Interviewer: The target is the ribonuclease P protein component from Chloroflexota: MKRKYRLSEKEQFQRVRREGRSWSNRLAVLCAQRNDLGHNRYGFAVSRRIGKAVVRNRVKRLLREAIRLRHDTIKPGWDLVFIARGPIRTATFQMVDDAVVELLQRASLLYKNEDTRTDTD

The starting minibinder is: MARLDFSEFKERMQRLLERDFDNFHEKFRRIVRELARARGVEITEEDLKELEDEILNEWFRRNPDRFE

Here is the predicted structure of the unmutated complex.
């Protein structure tokens, strides 16, 4: 993920949390706020409560990969912060991926495909 | 949910979040389900998700610097 697609500054994360909307599930919280850019920016907050550095780096990697797979289907113009919750420590990639998709769907940030089981017309 | 006094409940949930952000999801859902059962009120999965989202959104508005 290129640098222009990253939130990296403390104030950027705080602004999204303070002013955006939030959606949650067992593994993560998504905070989202519109921006005036022609693209999204993504931030991943994985605090020391999650574990040691190797665990935190794995969690960040799994979250980034889930976003990378959907980059083209996520509506542009948003600053998005994903905040890890404790149970993510032992989650598989599939569990993380499902959690990210659910949050994006509930936030209405995915382009509609009208396909939940591949049997829609 | 319109029949519950949510102001005091929501403040209690803010304090629970402060104590245990990582396990709040399961604790919150257990508490709400117990309250609903005790009052004979039906609660859907969607209701639980929306209420938790509201509580978390308020919590982050109050505490934007948490878990940096």
């Amino acid at each position: 993920m290129k640098r222009k697609y990253r939130l990296s500054e403390k104030e950027q994360f705080q602004r999204v949390r303070r002013e955006g909307r939030s959606w949650s599930n067992r593994l993560a919280v998504l905070c989202a706020q519109r921006n005036d850019l022609g693209h999204n920016r993504y931030g991943f907050a994985v605090s020391r409560r999650i574990g040691k550095a190797v665990v935190r780096n794995r969690v960040k990697r799994l979250l980034r990969e889930a976003i990378r797979l959907r980059h083209d289907t996520i509506k542009p113009g948003w600053d998005l912060v994903f905040i890890a919750r404790g149970p993510i420590r032992t989650a598989t990639f599939q569990m993380v991926d499902d959690a990210v998709v659910e949050l994006l769907q509930r936030a209405s940030l995915l382009y509609k495909n009208e396909d939940t089981r591949t049997d829609t017309d | 949910m319109a029949r519950l006094d949510f102001s005091e409940f929501k403040e209690r949930m803010q304090r629970l979040l402060e104590r245990d952000f990582d396990n709040f999801h399961e604790k919150f859902r257990r508490i709400v389900r117990e309250l609903a059962r005790a009052r004979g009120v039906e609660i859907t999965e969607e209701d639980l998700k929306e209420l938790e989202d509201e509580i978390l959104n308020e919590w982050f508005r109050r505490n934007p610097d948490r878990f940096e």

Designer: All structures and binding effects here come from computation, not measurement.

Interviewer: Would swapping the binder's glutamate 26 to aspartate, asparagine 57 to glutamine and phenylalanine 67 to leucine disrupt binding?

Designer: No, predicted binding improves, and this becomes the working design. Asp26 forms a salt bridge with target Arg26, which glutamate only grazes. That may outweigh Gln57 losing hydrogen bonds to target Ser22 and Leu67 losing the ring's packing on target Ser47 and Arg49, but no swap is isolated.

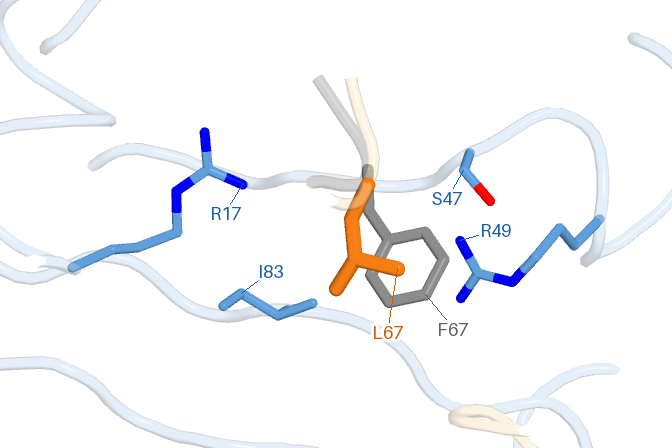
Phenylalanine 67 (gray) to leucine (orange), with target Arg17, Ser47, Arg49 and Ile83 (blue). Only one of the repeated predictions is pictured each time, with dashes for its possible hydrogen bonds; only those that persist from model to model count as bonds in the text.

Interviewer: Sum up arginine 61 to leucine, proline 64 to glutamate and glutamate 68 to aspartate.

Designer: A steep predicted decline, with no reliable pose. In the working design, Pro64 rests against target Gln14 and Arg18, and losing its rigid ring may unsettle the binder's tail.

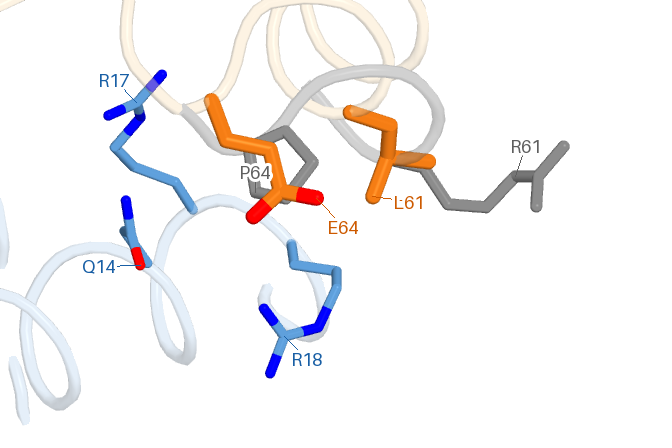
Proline 64 to glutamate and arginine 61 to leucine, with target Gln14, Arg17 and Arg18.

Interviewer: What would you expect from asparagine 23 to isoleucine, proline 64 to aspartate and glutamate 68 to glutamine?

Designer: Probably much weaker binding. The binder's placement is uncertain, but Pro64 is again missing, as is the charge that pairs Glu68 with target Arg17.

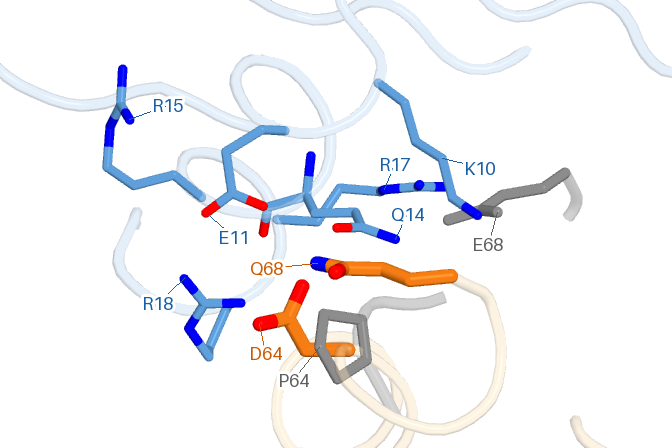
Proline 64 to aspartate and glutamate 68 to glutamine, overlaid on the earlier pose beside target Gln14, Arg17 and Arg18.

Interviewer: Would proline 64 to glutamine alone tighten or loosen the grip?

Designer: Loosen it greatly, the prediction says. Gln64 hydrogen-bonds to target Arg18, but target Arg17 loses its bonds to the binder's backbone at 64 and 66 and its salt bridge with Glu68. Proline probably shapes the tail for those contacts.

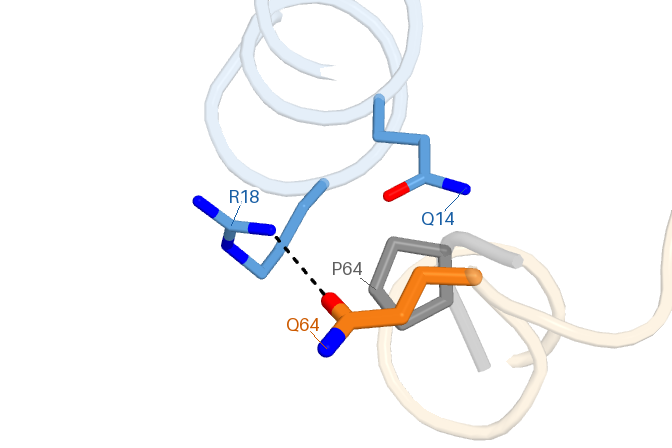
Proline 64 to glutamine, with target Gln14 and Arg18.

Interviewer: Is it true that aspartate 22 to glutamate, lysine 49 to arginine and leucine 67 to arginine leave binding unaffected?

Designer: No, predicted binding drops. Glu22 keeps the salt bridge to target Arg49, but the binder's Arg49 loses lysine's pairing with target Glu102 and sits near target Arg106, where like charges may repel. Arg67 makes little contact.

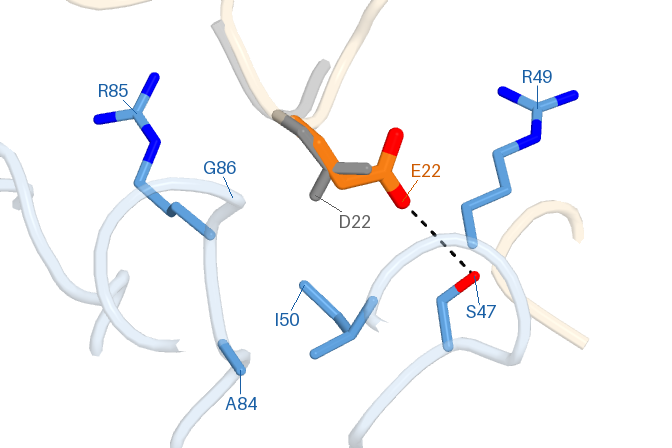
Aspartate 22 to glutamate, with target Ser47, Arg49 and Gly86.

Interviewer: With lysine 49 to glutamate, aspartate 53 to tryptophan and leucine 67 to tyrosine, would the binder hold more firmly?

Designer: No, far less firmly, as modelled. Glu49 pairs with target Arg106 instead of Glu102, and Tyr67 gains packing. However, Trp53 gives up aspartate's hydrogen bonds to target Ser24 and salt bridge to Arg106, polar links that bulk may not replace.

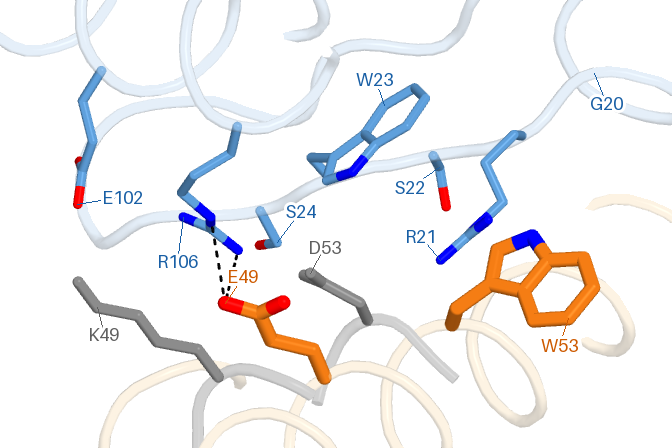
Aspartate 53 to tryptophan and lysine 49 to glutamate, with target Ser24, Glu102 and Arg106.

Interviewer: Would histidine 25 to glutamate, glutamine 57 to serine and phenylalanine 60 to tryptophan disrupt binding?

Designer: Yes, severely in the prediction, leaving no trustworthy pose. His25 normally lies against target Asn25 and Arg26, and Phe60 against target Arg17, Cys31 and Ile83, where tryptophan may be too large.

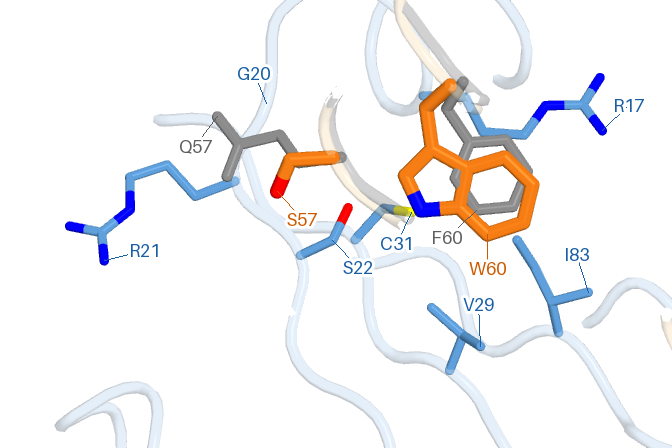
Phenylalanine 60 to tryptophan and glutamine 57 to serine, overlaid on the earlier pose beside target Ser22, Cys31 and Ile83.

Interviewer: Briefly describe the effect of aspartate 22 to serine, histidine 25 to tryptophan and arginine 61 to glutamate.

Designer: A large computed decline. Serine cannot keep Asp22's salt bridge to target Arg49, though without a dependable structure the cause stays open.

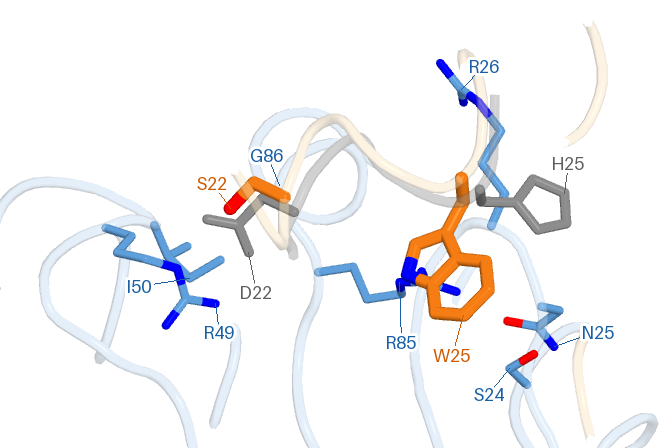
Aspartate 22 to serine and histidine 25 to tryptophan, overlaid on the earlier pose beside target Asn25, Arg26 and Arg49.

Interviewer: What should histidine 25 to phenylalanine, phenylalanine 60 to glutamine and aspartate 65 to phenylalanine do to binding?

Designer: Probably weaken it sharply; no clear pose is predicted. Polar Gln60 may suit target Cys31 and Ile83 poorly, and Phe65's side chain cannot hydrogen-bond to target Gln14 as aspartate can.

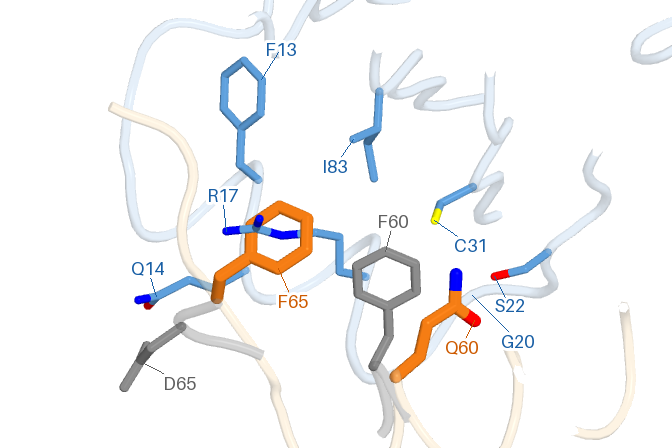
Phenylalanine 60 to glutamine and aspartate 65 to phenylalanine, overlaid on the earlier pose beside target Gln14, Cys31 and Ile83.

Interviewer: Would phenylalanine 60 to leucine, arginine 62 to glutamate and glutamate 68 to aspartate tighten or loosen the grip?

Designer: Tighten it, by prediction, so all three join the working design. Leu60 packs less widely, while Asp68 keeps the salt bridge to target Arg17 and adds contacts with target Lys10 and Gln14. Glu62 has no lasting contact but may suit this arginine-rich surface. Their contributions cannot be separated.

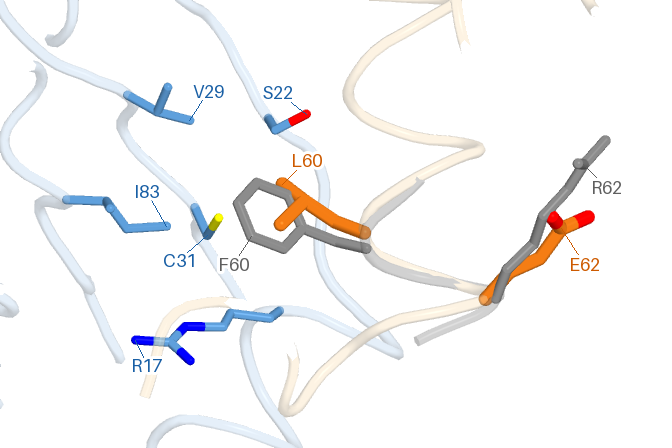
Phenylalanine 60 to leucine and arginine 62 to glutamate, with target Arg17, Cys31 and Ile83.

Interviewer: Is binding unaffected by aspartate 22 to threonine, aspartate 53 to asparagine and aspartate 65 to glutamine?

Designer: No, expected binding plunges, and no convincing complex emerges. Three negative charges go, including the partners of target Arg49 and Arg106, suggesting that polarity alone is insufficient.

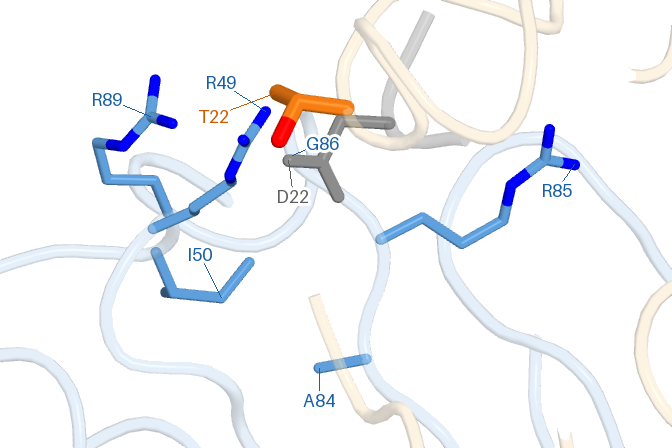
Aspartate 22 to threonine, with target Arg49, Arg85 and Gly86.

Interviewer: Given arginine 19 to glutamate, glutamine 57 to asparagine and leucine 67 to phenylalanine, would the hold be firmer?

Designer: No, the modelled hold is weaker. Asn57 still bonds to target Ser22, Phe67 adds packing on target Arg17, and Glu19 stays clear. Elsewhere, Asp22 loses its bridge to target Arg49 and Leu60 its contact with target Arg17, which may explain the drop.

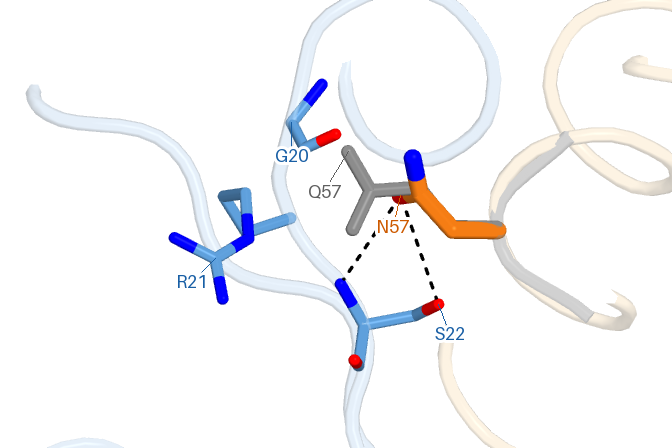
Glutamine 57 to asparagine, with target Gly20, Arg21 and Ser22.

Interviewer: Would phenylalanine 24 to methionine, aspartate 53 to glutamine and proline 64 to tryptophan disrupt binding?

Designer: Yes, predicted binding falls drastically, with the pose unresolved. This design removes both Asp53's charge and Pro64's rigidity, and either could be costly.

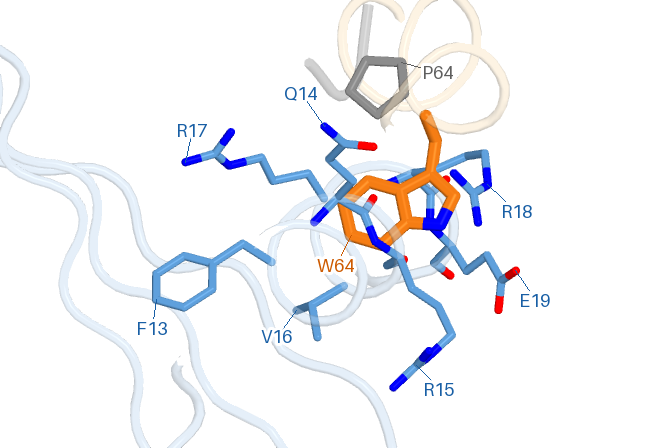
Proline 64 to tryptophan, overlaid on the earlier pose beside target Gln14, Arg17 and Arg18.

Interviewer: Give a short verdict on glutamate 52 to leucine, glutamine 57 to tyrosine and leucine 67 to glutamate.

Designer: A major predicted decline, without a credible pose. Leu52 cannot keep the salt bridge to target Arg85, and Glu67 puts charge where leucine meets the target's nonpolar Ile83. Both plausibly hurt.

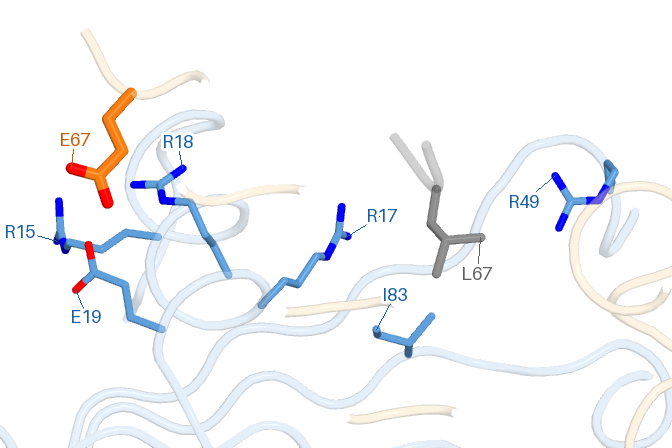
Leucine 67 to glutamate, overlaid on the earlier pose beside target Arg17, Arg49 and Ile83.

Interviewer: What do you expect arginine 39 to lysine to do, if anything?

Designer: Probably nothing; predicted binding is about the same, and the working design keeps arginine. Both side chains are positive, and neither steadily touches the target from this spot in helix 2.

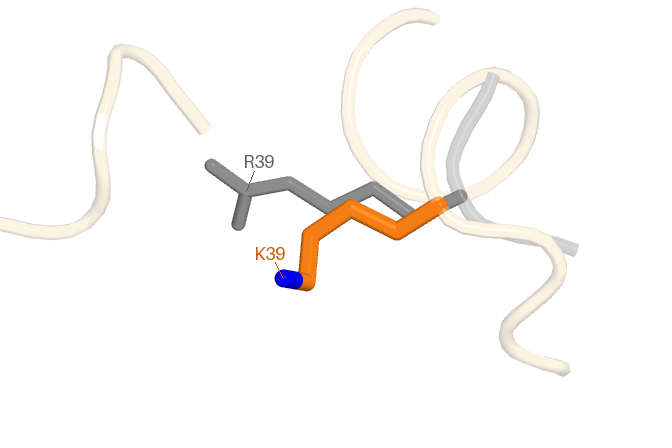
Arginine 39 to lysine, with no target residue close enough to draw.

Interviewer: Would leucine 56 to valine tighten or loosen the grip?

Designer: Tighten it, as computed, and Val56 enters the working design. Both residues touch target Val29 from helix 3. With valine, Glu52 gains packing on target Ser24 and Leu60 on target Ile83, although Asp53 loses a hydrogen bond to target Ser24. The smaller side chain may let the helix settle closer.

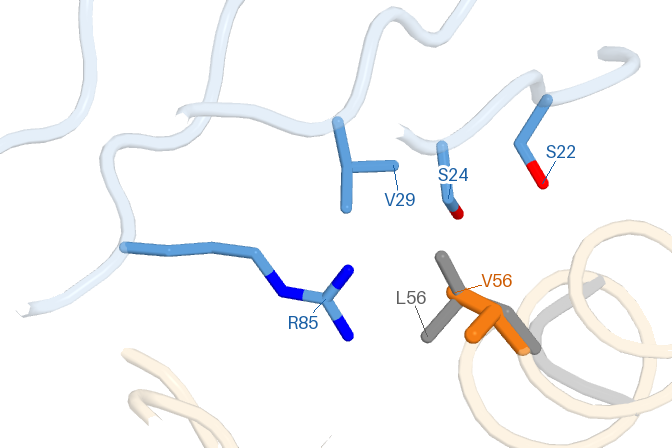
Leucine 56 to valine, with target Ser24 and Val29.

Interviewer: Is it true that isoleucine 31 to glutamate, glutamate 50 to alanine and aspartate 65 to glycine leave binding unaffected?

Designer: Yes, essentially unaffected in the prediction, and the swaps are not kept. Positions 31 and 50 lie off the interface, and Asp65's packing on target Gln14, mostly lost with glycine, seems dispensable.

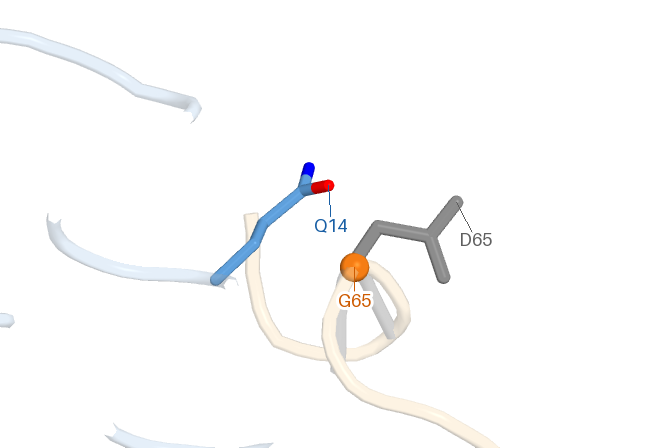
Aspartate 65 to glycine, with target Gln14.

Interviewer: With glutamate 52 to aspartate, leucine 60 to isoleucine and aspartate 68 to tyrosine, would the binder hold more firmly?

Designer: No, it is predicted to hold less firmly. Ile60 trades target Ile83 for Val29 and Cys31, while positions 52 and 68 lose their salt bridges to target Arg85 and Arg17, a likely cost.

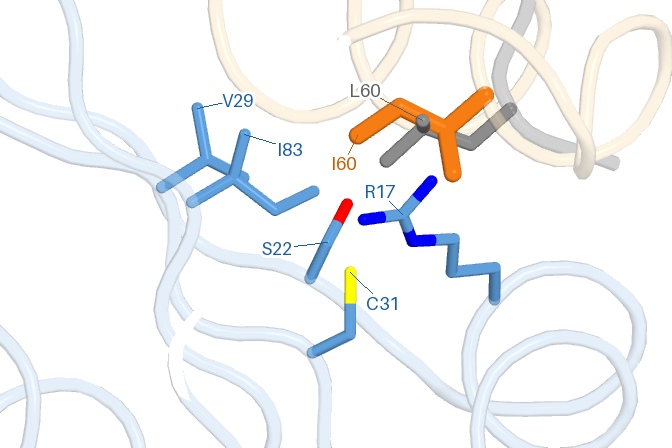
Leucine 60 to isoleucine, with target Arg17, Val29, Cys31 and Ile83.

Interviewer: Which design is best overall?

Designer: The one combining Asp26, Val56, Gln57, Leu60, Glu62, Leu67 and Asp68. It is predicted to bind far better than the start, with a confidently modelled interface: MARLDFSEFKERMQRLLERDFDNFHDKFRRIVRELARARGVEITEEDLKELEDEIVQEWLRENPDRLD

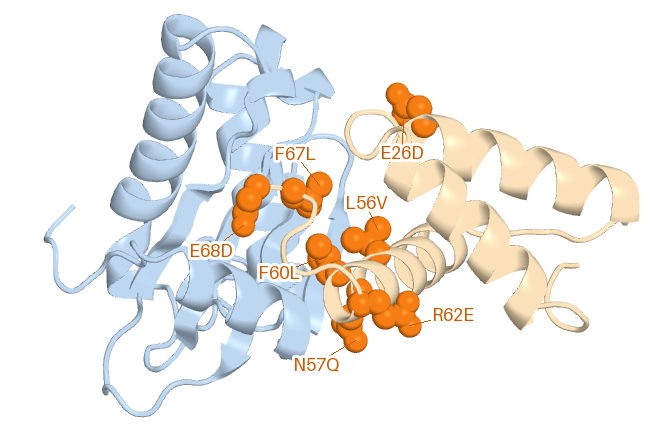
The final complex, with the target pale blue, the binder pale orange and changed side chains as orange spheres.

Interviewer: What does this target want from a binder?

Designer: The predictions favor acids facing its arginines: binder Asp22, Asp26, Glu52, Asp53 and Asp68 pair with target Arg49, Arg26, Arg85, Arg106 and Arg17, respectively. Binder Lys49 complements target Glu102, His25 lies against target Asn25, and Gln57 bonds to the backbone of target Ser22.

They also favor nonpolar cover for target Val29 and Ile83, supplied by Phe21, Val56, Leu60 and Leu67. Single swaps support the compact valine at 56 and the rigid proline at 64; the rest is inferred from contacts and grouped swaps. Avoid replacing that proline, neutralizing the paired acids, or putting polar side chains at 60 or charged ones at 67.